Student: A phenylalanine sits in a loop of our target, a PIN domain-containing protein from Bacteroidales, and a nanobody is modelled against it.

The target: MKVYLDTNILIDFVCKRVPFYEGAKRLFALGSIGQFDLVTSSLSIVNTIYIGRKYELPIVKQRIKSILSFVTVCDLQADVVIKSLDSDWKDYEDSVQSMTALKTFADCIVTRNKKDFRKSVIPVYTIDELMSLM

The starting nanobody: EVKLVESGGGLVQPGGSLRLSCAASGRTSSIIVLGWYRQTPGKQRDLVAGINIAGFTKYGDSVKGRFTISRDNTKNTVYLQMNSLKPEDTAVYYCAAKVIIRRSLEEIYYWGQGTQVTVSS

Modelled complex:
């Protein structure tokens, strides 16, 4: 099962955002043992660093590096950005993430806010939903 | 359920071309990937090509540049154009549909009956 990670899932983990950190920690632990094939985009990394400026940035960077051994970071390519311009999504960045998930042939998207991805053509789960389906 | 019907297989000389077709019917709205796998006797099915509903494609390494997958969304039909065929392309080609069961995280593959492709002089 290939699982695309919404940017907020990364931020919750590497910035230890309460109350979401514990769920994110469990998901990354499952990825580290190969239960899920975790993927995200290079856009998500850049945005995680941007948000990480509100926290201890050197530690945030170190945590990002630690998960890269088992999280695949997909390139943000021009064809994804351009295809997303034709989308009618409320949030353009979320449409770019959805299109990146499709480009990588992800099986689902994991997010805190399913409403942001309601137009996704592949399944969208919260972490709690994903864990309950295991 | 999804039903898949392949056509277009046959015998061709090395360097030749074939075009495979696969028509999907049934609950096709649940399909996230349509594509082709191939199998030689005694081996597992190998990915040949896949296309998703957004039109992104993927290919097995041995067929990149020679095979092209395309989709007619209005007819739920996927095509495989096979060019520059080699004897090692000889296999049974299966159309496949990947479905994710939302309630169970279950990946389900639906398979056609297969069509033989033989590349030989």
């Amino acid at each position: 099962m290939k699982v695309y990670l919404d940017t907020n899932i990364l931020i919750d983990f590497v910035c230890k955002r309460v109350p979401f950190y514990e769920g994110a920690k469990r998901l990354f632990a499952l990825g580290s043992i190969g239960q899920f094939d975790l993927v995200t985009s290079s856009l998500s990394i850049v945005n995680t660093i941007y948000i990480g400026r509100k926290y201890e940035l050197p530690i945030v960077k170190q945590r990002i590096k630690s998960i890269l051994s088992f999280v695949t970071v997909c390139d943000l390519q021009a064809d994804v950005v351009i295809k997303s311009l034709d989308s009618d999504w409320k949030d353009y960045e979320d449409s770019v993430q959805s299109m990146t998930a499709l480009k990588t042939f992800a099986d689902c998207i994991v997010t805190r806010n399913k409403k942001d991805f309601r137009k996704s053509v592949i399944p969208v789960y919260t972490i709690d939903e994903l864990m309950s389906l295991m | 359920e999804v039903k898949l019907v392949e056509s277009g297989g046959g015998l061709v000389q090395p360097g030749g071309s074939l075009r495979l077709s696969c028509a999907a019917s049934g609950r096709t709205s649940s399909i996230i990937v349509l594509g082709w796998y191939r199998q030689t006797p005694g081996k597992q099915r190998d990915l040949v090509a896949g296309i998703n509903i957004a039109g992104f494609t993927k290919y097995g390494d041995s067929v990149k540049g020679r095979f092209t997958i395309s989709r007619d969304n209005t007819k739920n039909t996927v095509y495989l154009q096979m060019n520059s065929l080699k004897p090692e392309d000889t296999a049974v080609y299966y159309c496949a549909a990947k479905v994710i069961i939302r309630r169970s995280l279950e990946e389900i593959y639906y398979w056609g009956q297969g069509t033989q492709v033989t590349v030989s002089s």

How do they meet?

Tutor: The target's Phe105 touches binder Val33 in CDR1 and Asn52, Phe56 and Lys58 in CDR2, while CDR3 reaches target Pro123 and Tyr125. Numbering is sequential along each chain, not by an antibody scheme. Every structure and shift in binding here is computed, not measured.

Student: With Ser104Asp in CDR3, is binding tightened or loosened?

Tutor: Loosened, by the look of the prediction. Binder Ser104 grazes target Leu133, and aspartate finds no lasting partner. A charge may be unwelcome beside that leucine, but the contacts explain little. The starting design remains the current lead.

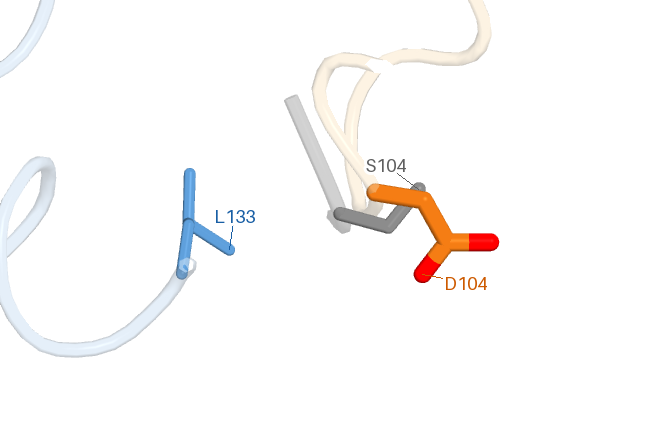
Ser104Asp near target Leu133, with the old side chain gray, the new one orange and target residues blue. These views use one predicted model apiece and draw its polar contacts as dashes; the discussion ignores those that don't recur across predictions.

Student: Is Asn52Ile in CDR2 expected to increase affinity?

Tutor: No; a large decrease is expected. Binder Asn52 hydrogen-bonds to the backbone of target Leu102 and rests against Phe105. With isoleucine, the nanobody cannot be placed reliably, perhaps because a hydrocarbon side chain cannot supply that bond.

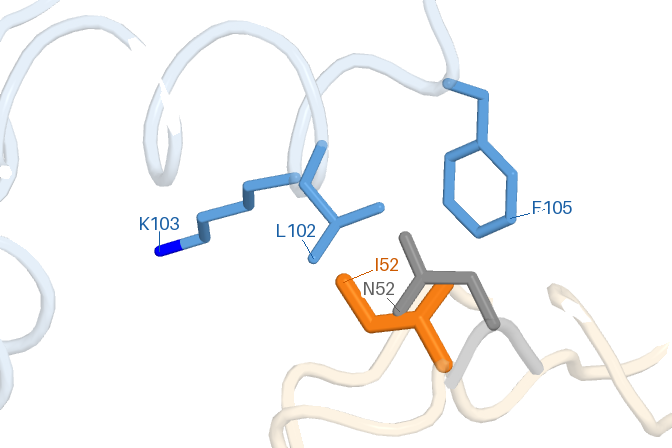
Asn52Ile beside target Leu102, Lys103 and Phe105.

Student: Rank Ile32Ser in CDR1 against the current lead: which binds more strongly?

Tutor: Neither; they look equivalent in the prediction, so isoleucine stays. Serine gives up the contact with target Ile122, while binder Phe56 leaves target Lys83 and binder Ile100 leaves target Pro123. Those contacts apparently contribute little here.

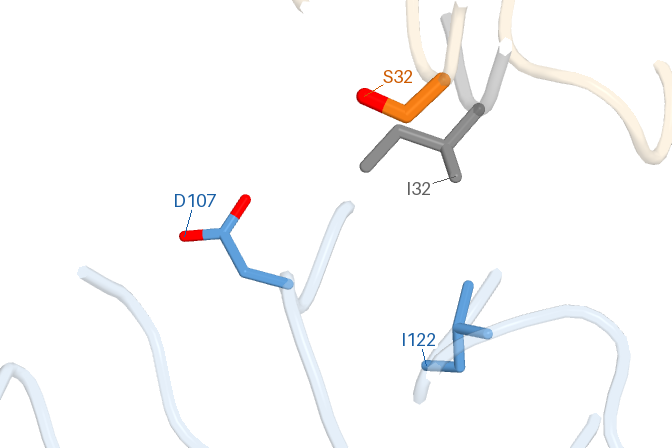
Ile32Ser with target Asp107 and Ile122.

Student: Would Ile100Val in CDR3 be expected to raise or lower binding?

Tutor: Raise it, most likely, and it joins the current lead. Isoleucine touches target Asp107 and Pro123; the shorter valine keeps only Pro123, and binder Leu105 gains target Met134. Drawing a nonpolar group away from a charge may let the loop settle better.

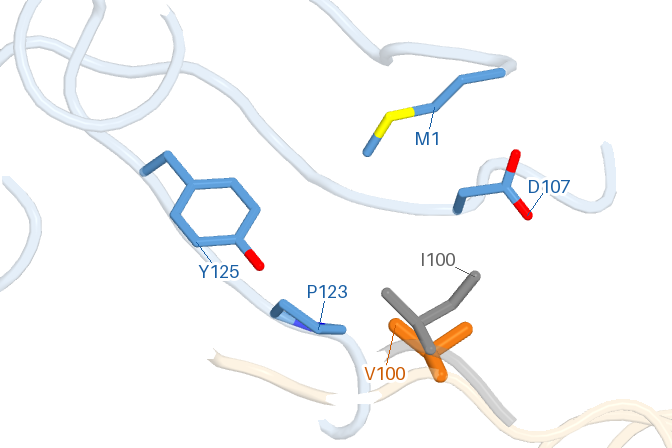
Ile100Val among target Met1, Asp107, Pro123 and Tyr125.

Student: Does Val100Pro make the binder less effective?

Tutor: No; it is predicted to be about equally effective. Proline leans on target Pro123 as valine does, suggesting that either compact, nonpolar residue serves. Valine stays.

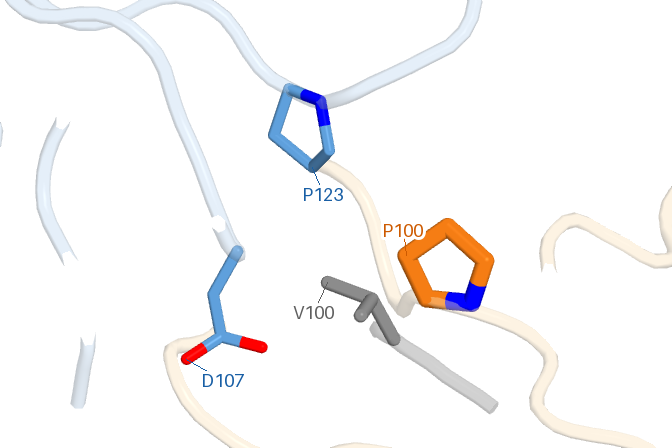
Val100Pro beside target Asp107 and Pro123.

Student: How does Phe56Trp/Val100Arg compare with the current lead in affinity?

Tutor: It falls short in the prediction. Binder Phe56 lies against target Val80, Lys83, Met99, Leu102, Lys103 and Phe105. Tryptophan adds a hydrogen bond to Asp79 but leaves Phe105. Binder Arg100 touches target Val121 as well as Pro123, and binder Ala54 loses target Leu102. Extra bulk may disturb the fit, but this trial cannot say which change is responsible.

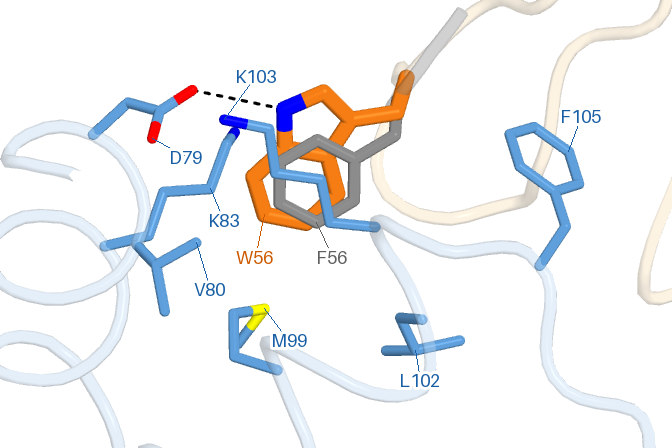
Phe56Trp among target Asp79, Val80, Lys83, Met99, Leu102, Lys103 and Phe105.

Student: Does Ile101Pro in CDR3 tighten or loosen binding?

Tutor: Seemingly neither, as modelled, and it is not kept. Both residues only brush target Tyr125, so there is probably little to gain or lose.

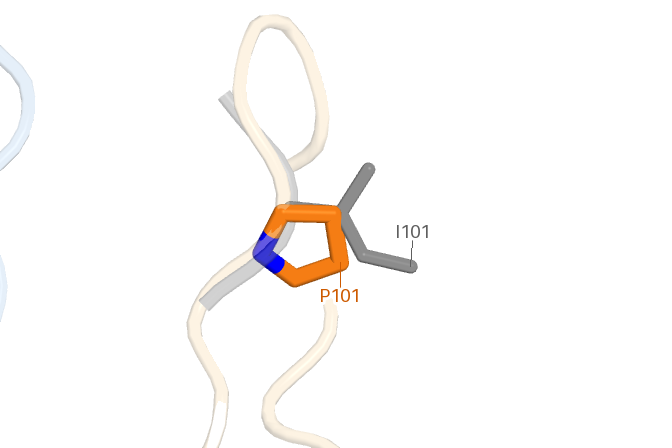
Ile101Pro, with no target residue close enough to be drawn.

Student: Is Arg102Trp/Arg103Gly, also in CDR3, expected to increase affinity?

Tutor: Yes, an increase is expected, and both changes are carried forward. Binder Arg102 touches target Pro123 and makes a backbone hydrogen bond to Tyr125, while binder Arg103 only skims Tyr125 and Leu133. Afterwards, tryptophan covers target Ile122 and Pro123, and glycine takes over the backbone bond. A broad ring plausibly suits this nonpolar patch, and glycine may ease the turn, but neither can be credited alone.

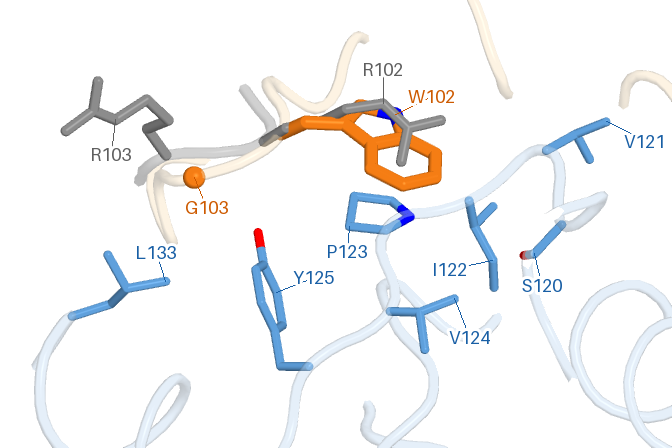
Arg102Trp/Arg103Gly along target Ser120 through Tyr125, with Leu133.

Student: Which binds more strongly, Glu107Asp in CDR3 or the current lead?

Tutor: Neither; their predicted binding is similar, so glutamate stays. Either binder residue puts a negative charge near the target's Asp107, so any repulsion presumably persists.

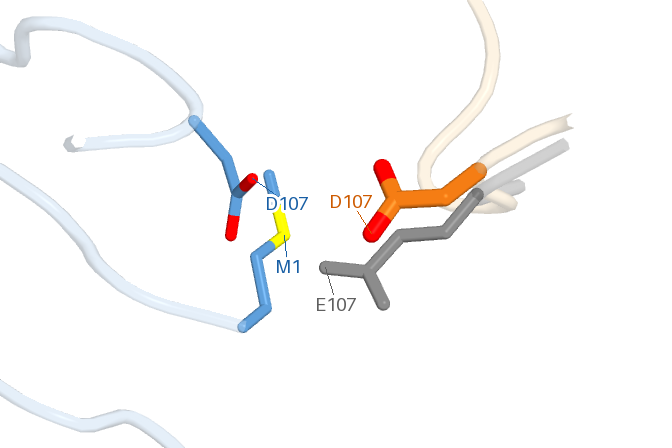
Binder Glu107Asp near target Met1 and Asp107.

Student: Would Asn52Val/Ile53Thr raise or lower binding?

Tutor: Lower it sharply, according to the prediction. In the current lead, binder Asn52 bonds to target Leu102 and binder Ile53 meets target Val121; the variant has no dependable binding arrangement. The earlier isoleucine trial makes losing Asn52 a likely cause, though threonine may contribute.

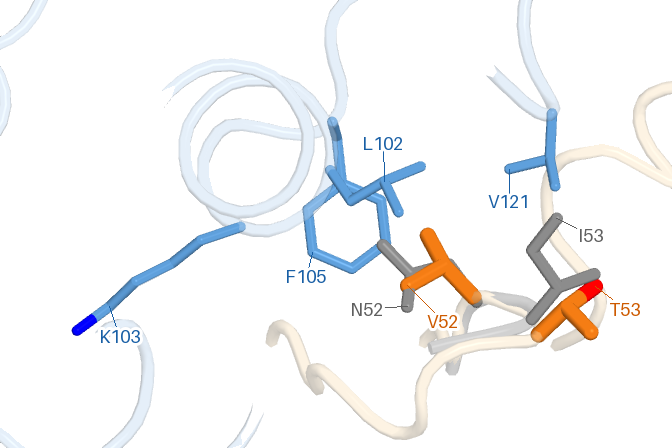
Asn52Val/Ile53Thr laid onto the earlier design's pose, with target Leu102, Lys103, Phe105 and Val121.

Student: Does Asn52Tyr render the binder less effective?

Tutor: Yes, far less, as predicted. No trustworthy complex emerges. Tyrosine can hydrogen-bond, but its hydroxyl probably sits too far out to replace asparagine's link to the target backbone.

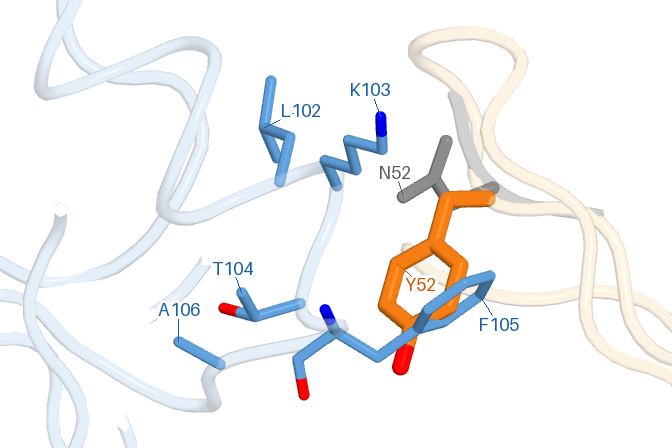
Asn52Tyr laid onto the earlier design's pose, with target Leu102 through Ala106.

Student: How does the affinity of Asn52Leu compare with that of the current lead?

Tutor: It is predicted to fall far short, and its placement is uncertain too. Leucine resembles asparagine in shape, which suggests that the polar amide is what matters beside target Leu102.

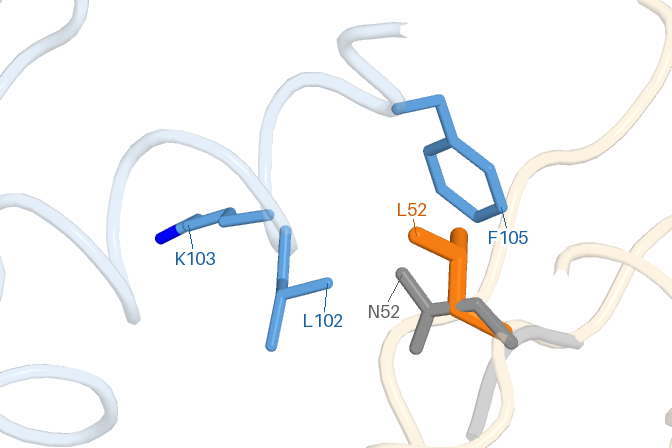
Asn52Leu laid onto the earlier design's pose, with target Leu102, Lys103 and Phe105.

Student: With Ala54Leu in CDR2, is binding tighter or looser?

Tutor: Looser, going by the prediction. Leucine still touches target Leu102, but alanine's backbone hydrogen bond to target Lys83 disappears, and binder Phe56 loses target Met99. The larger side chain may nudge CDR2 out of position.

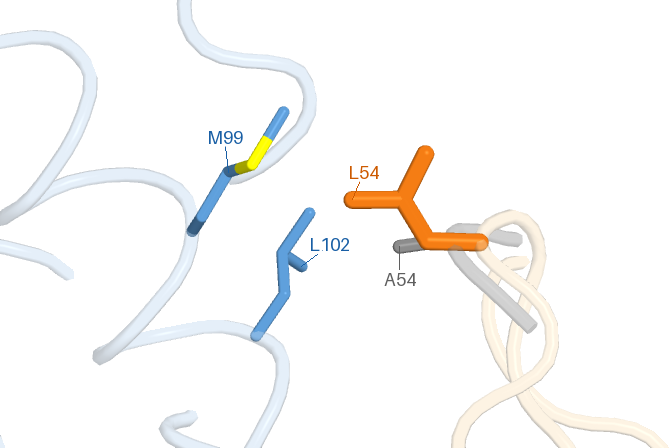
Ala54Leu beside target Met99 and Leu102.

Student: Should we expect Ile32Tyr to increase affinity?

Tutor: Yes, an increase is expected, and it enters the current lead. Isoleucine reaches only target Ile122. Tyrosine also meets Leu102, Phe105 and Ala106, and hydrogen-bonds to the Ala106 backbone. Binder Glu107 gains a bond to the backbone of target Met1 as well. The neutral serine trial now makes sense: isoleucine seems to leave useful space unfilled.

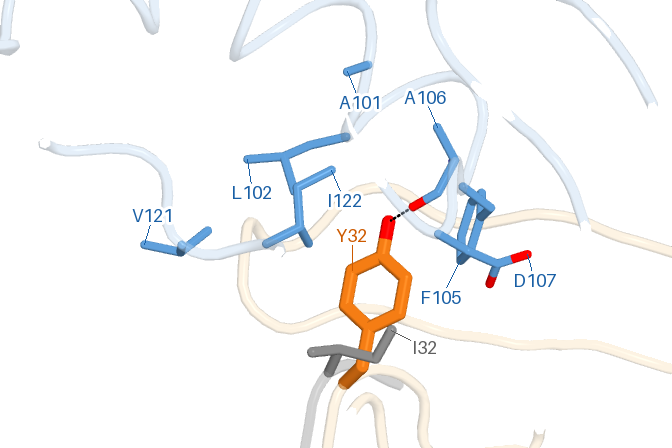
Ile32Tyr among target Leu102, Phe105, Ala106, Ile122 and their neighbours.

Student: Rank Tyr32Phe/Leu105Trp against the current lead: which is stronger?

Tutor: The current lead, by a wide predicted margin. Binder Phe32 keeps target Leu102 and Ile122 but loses Phe105, Ala106 and the hydrogen bond. In CDR3, binder Trp105 touches the same target residues as leucine: Met1, Phe36, Leu130, Leu133 and Met134. Binder Glu107 loses its bond to Met1. The missing hydroxyl is a plausible cause, but crowding by tryptophan cannot be excluded.

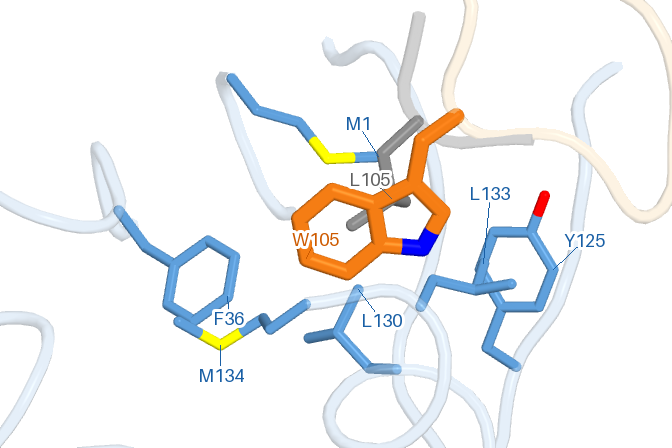
Binder Leu105Trp among target Met1, Phe36, Tyr125, Leu130, Leu133 and Met134.

Student: Which design is best overall?

Tutor: The one carrying Ile32Tyr/Ile100Val/Arg102Trp/Arg103Gly. It is predicted to bind far better than the start, with a confidently modelled interface.

Its sequence: EVKLVESGGGLVQPGGSLRLSCAASGRTSSIYVLGWYRQTPGKQRDLVAGINIAGFTKYGDSVKGRFTISRDNTKNTVYLQMNSLKPEDTAVYYCAAKVVIWGSLEEIYYWGQGTQVTVSS

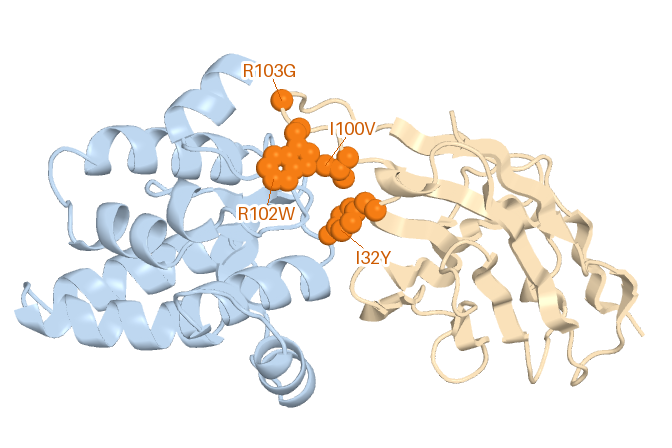
The final complex, with the target pale blue, the binder pale orange and side chains that differ from the start as orange spheres.

Student: What does this target want from a binder?

Tutor: The predictions favor hydrogen bonds to the target backbone around Phe105, surrounded by nonpolar packing. On the binder, that means Asn52 above all, bonding to target Leu102, and Tyr32, bonding to target Ala106, supported by a small residue at 54 and phenylalanine at 56.

In CDR3, they favor compact valine or proline at 100, the Trp102 and Gly103 pair along target Ile122 to Tyr125, and keeping Leu105 in its hydrophobic patch. Binder Lys98 forms a salt bridge with target Asp107, though no trial tests it. They argue against replacing Asn52, adding bulk at 54 or putting aspartate at 104, and against the pairs Phe56Trp/Val100Arg and Tyr32Phe/Leu105Trp.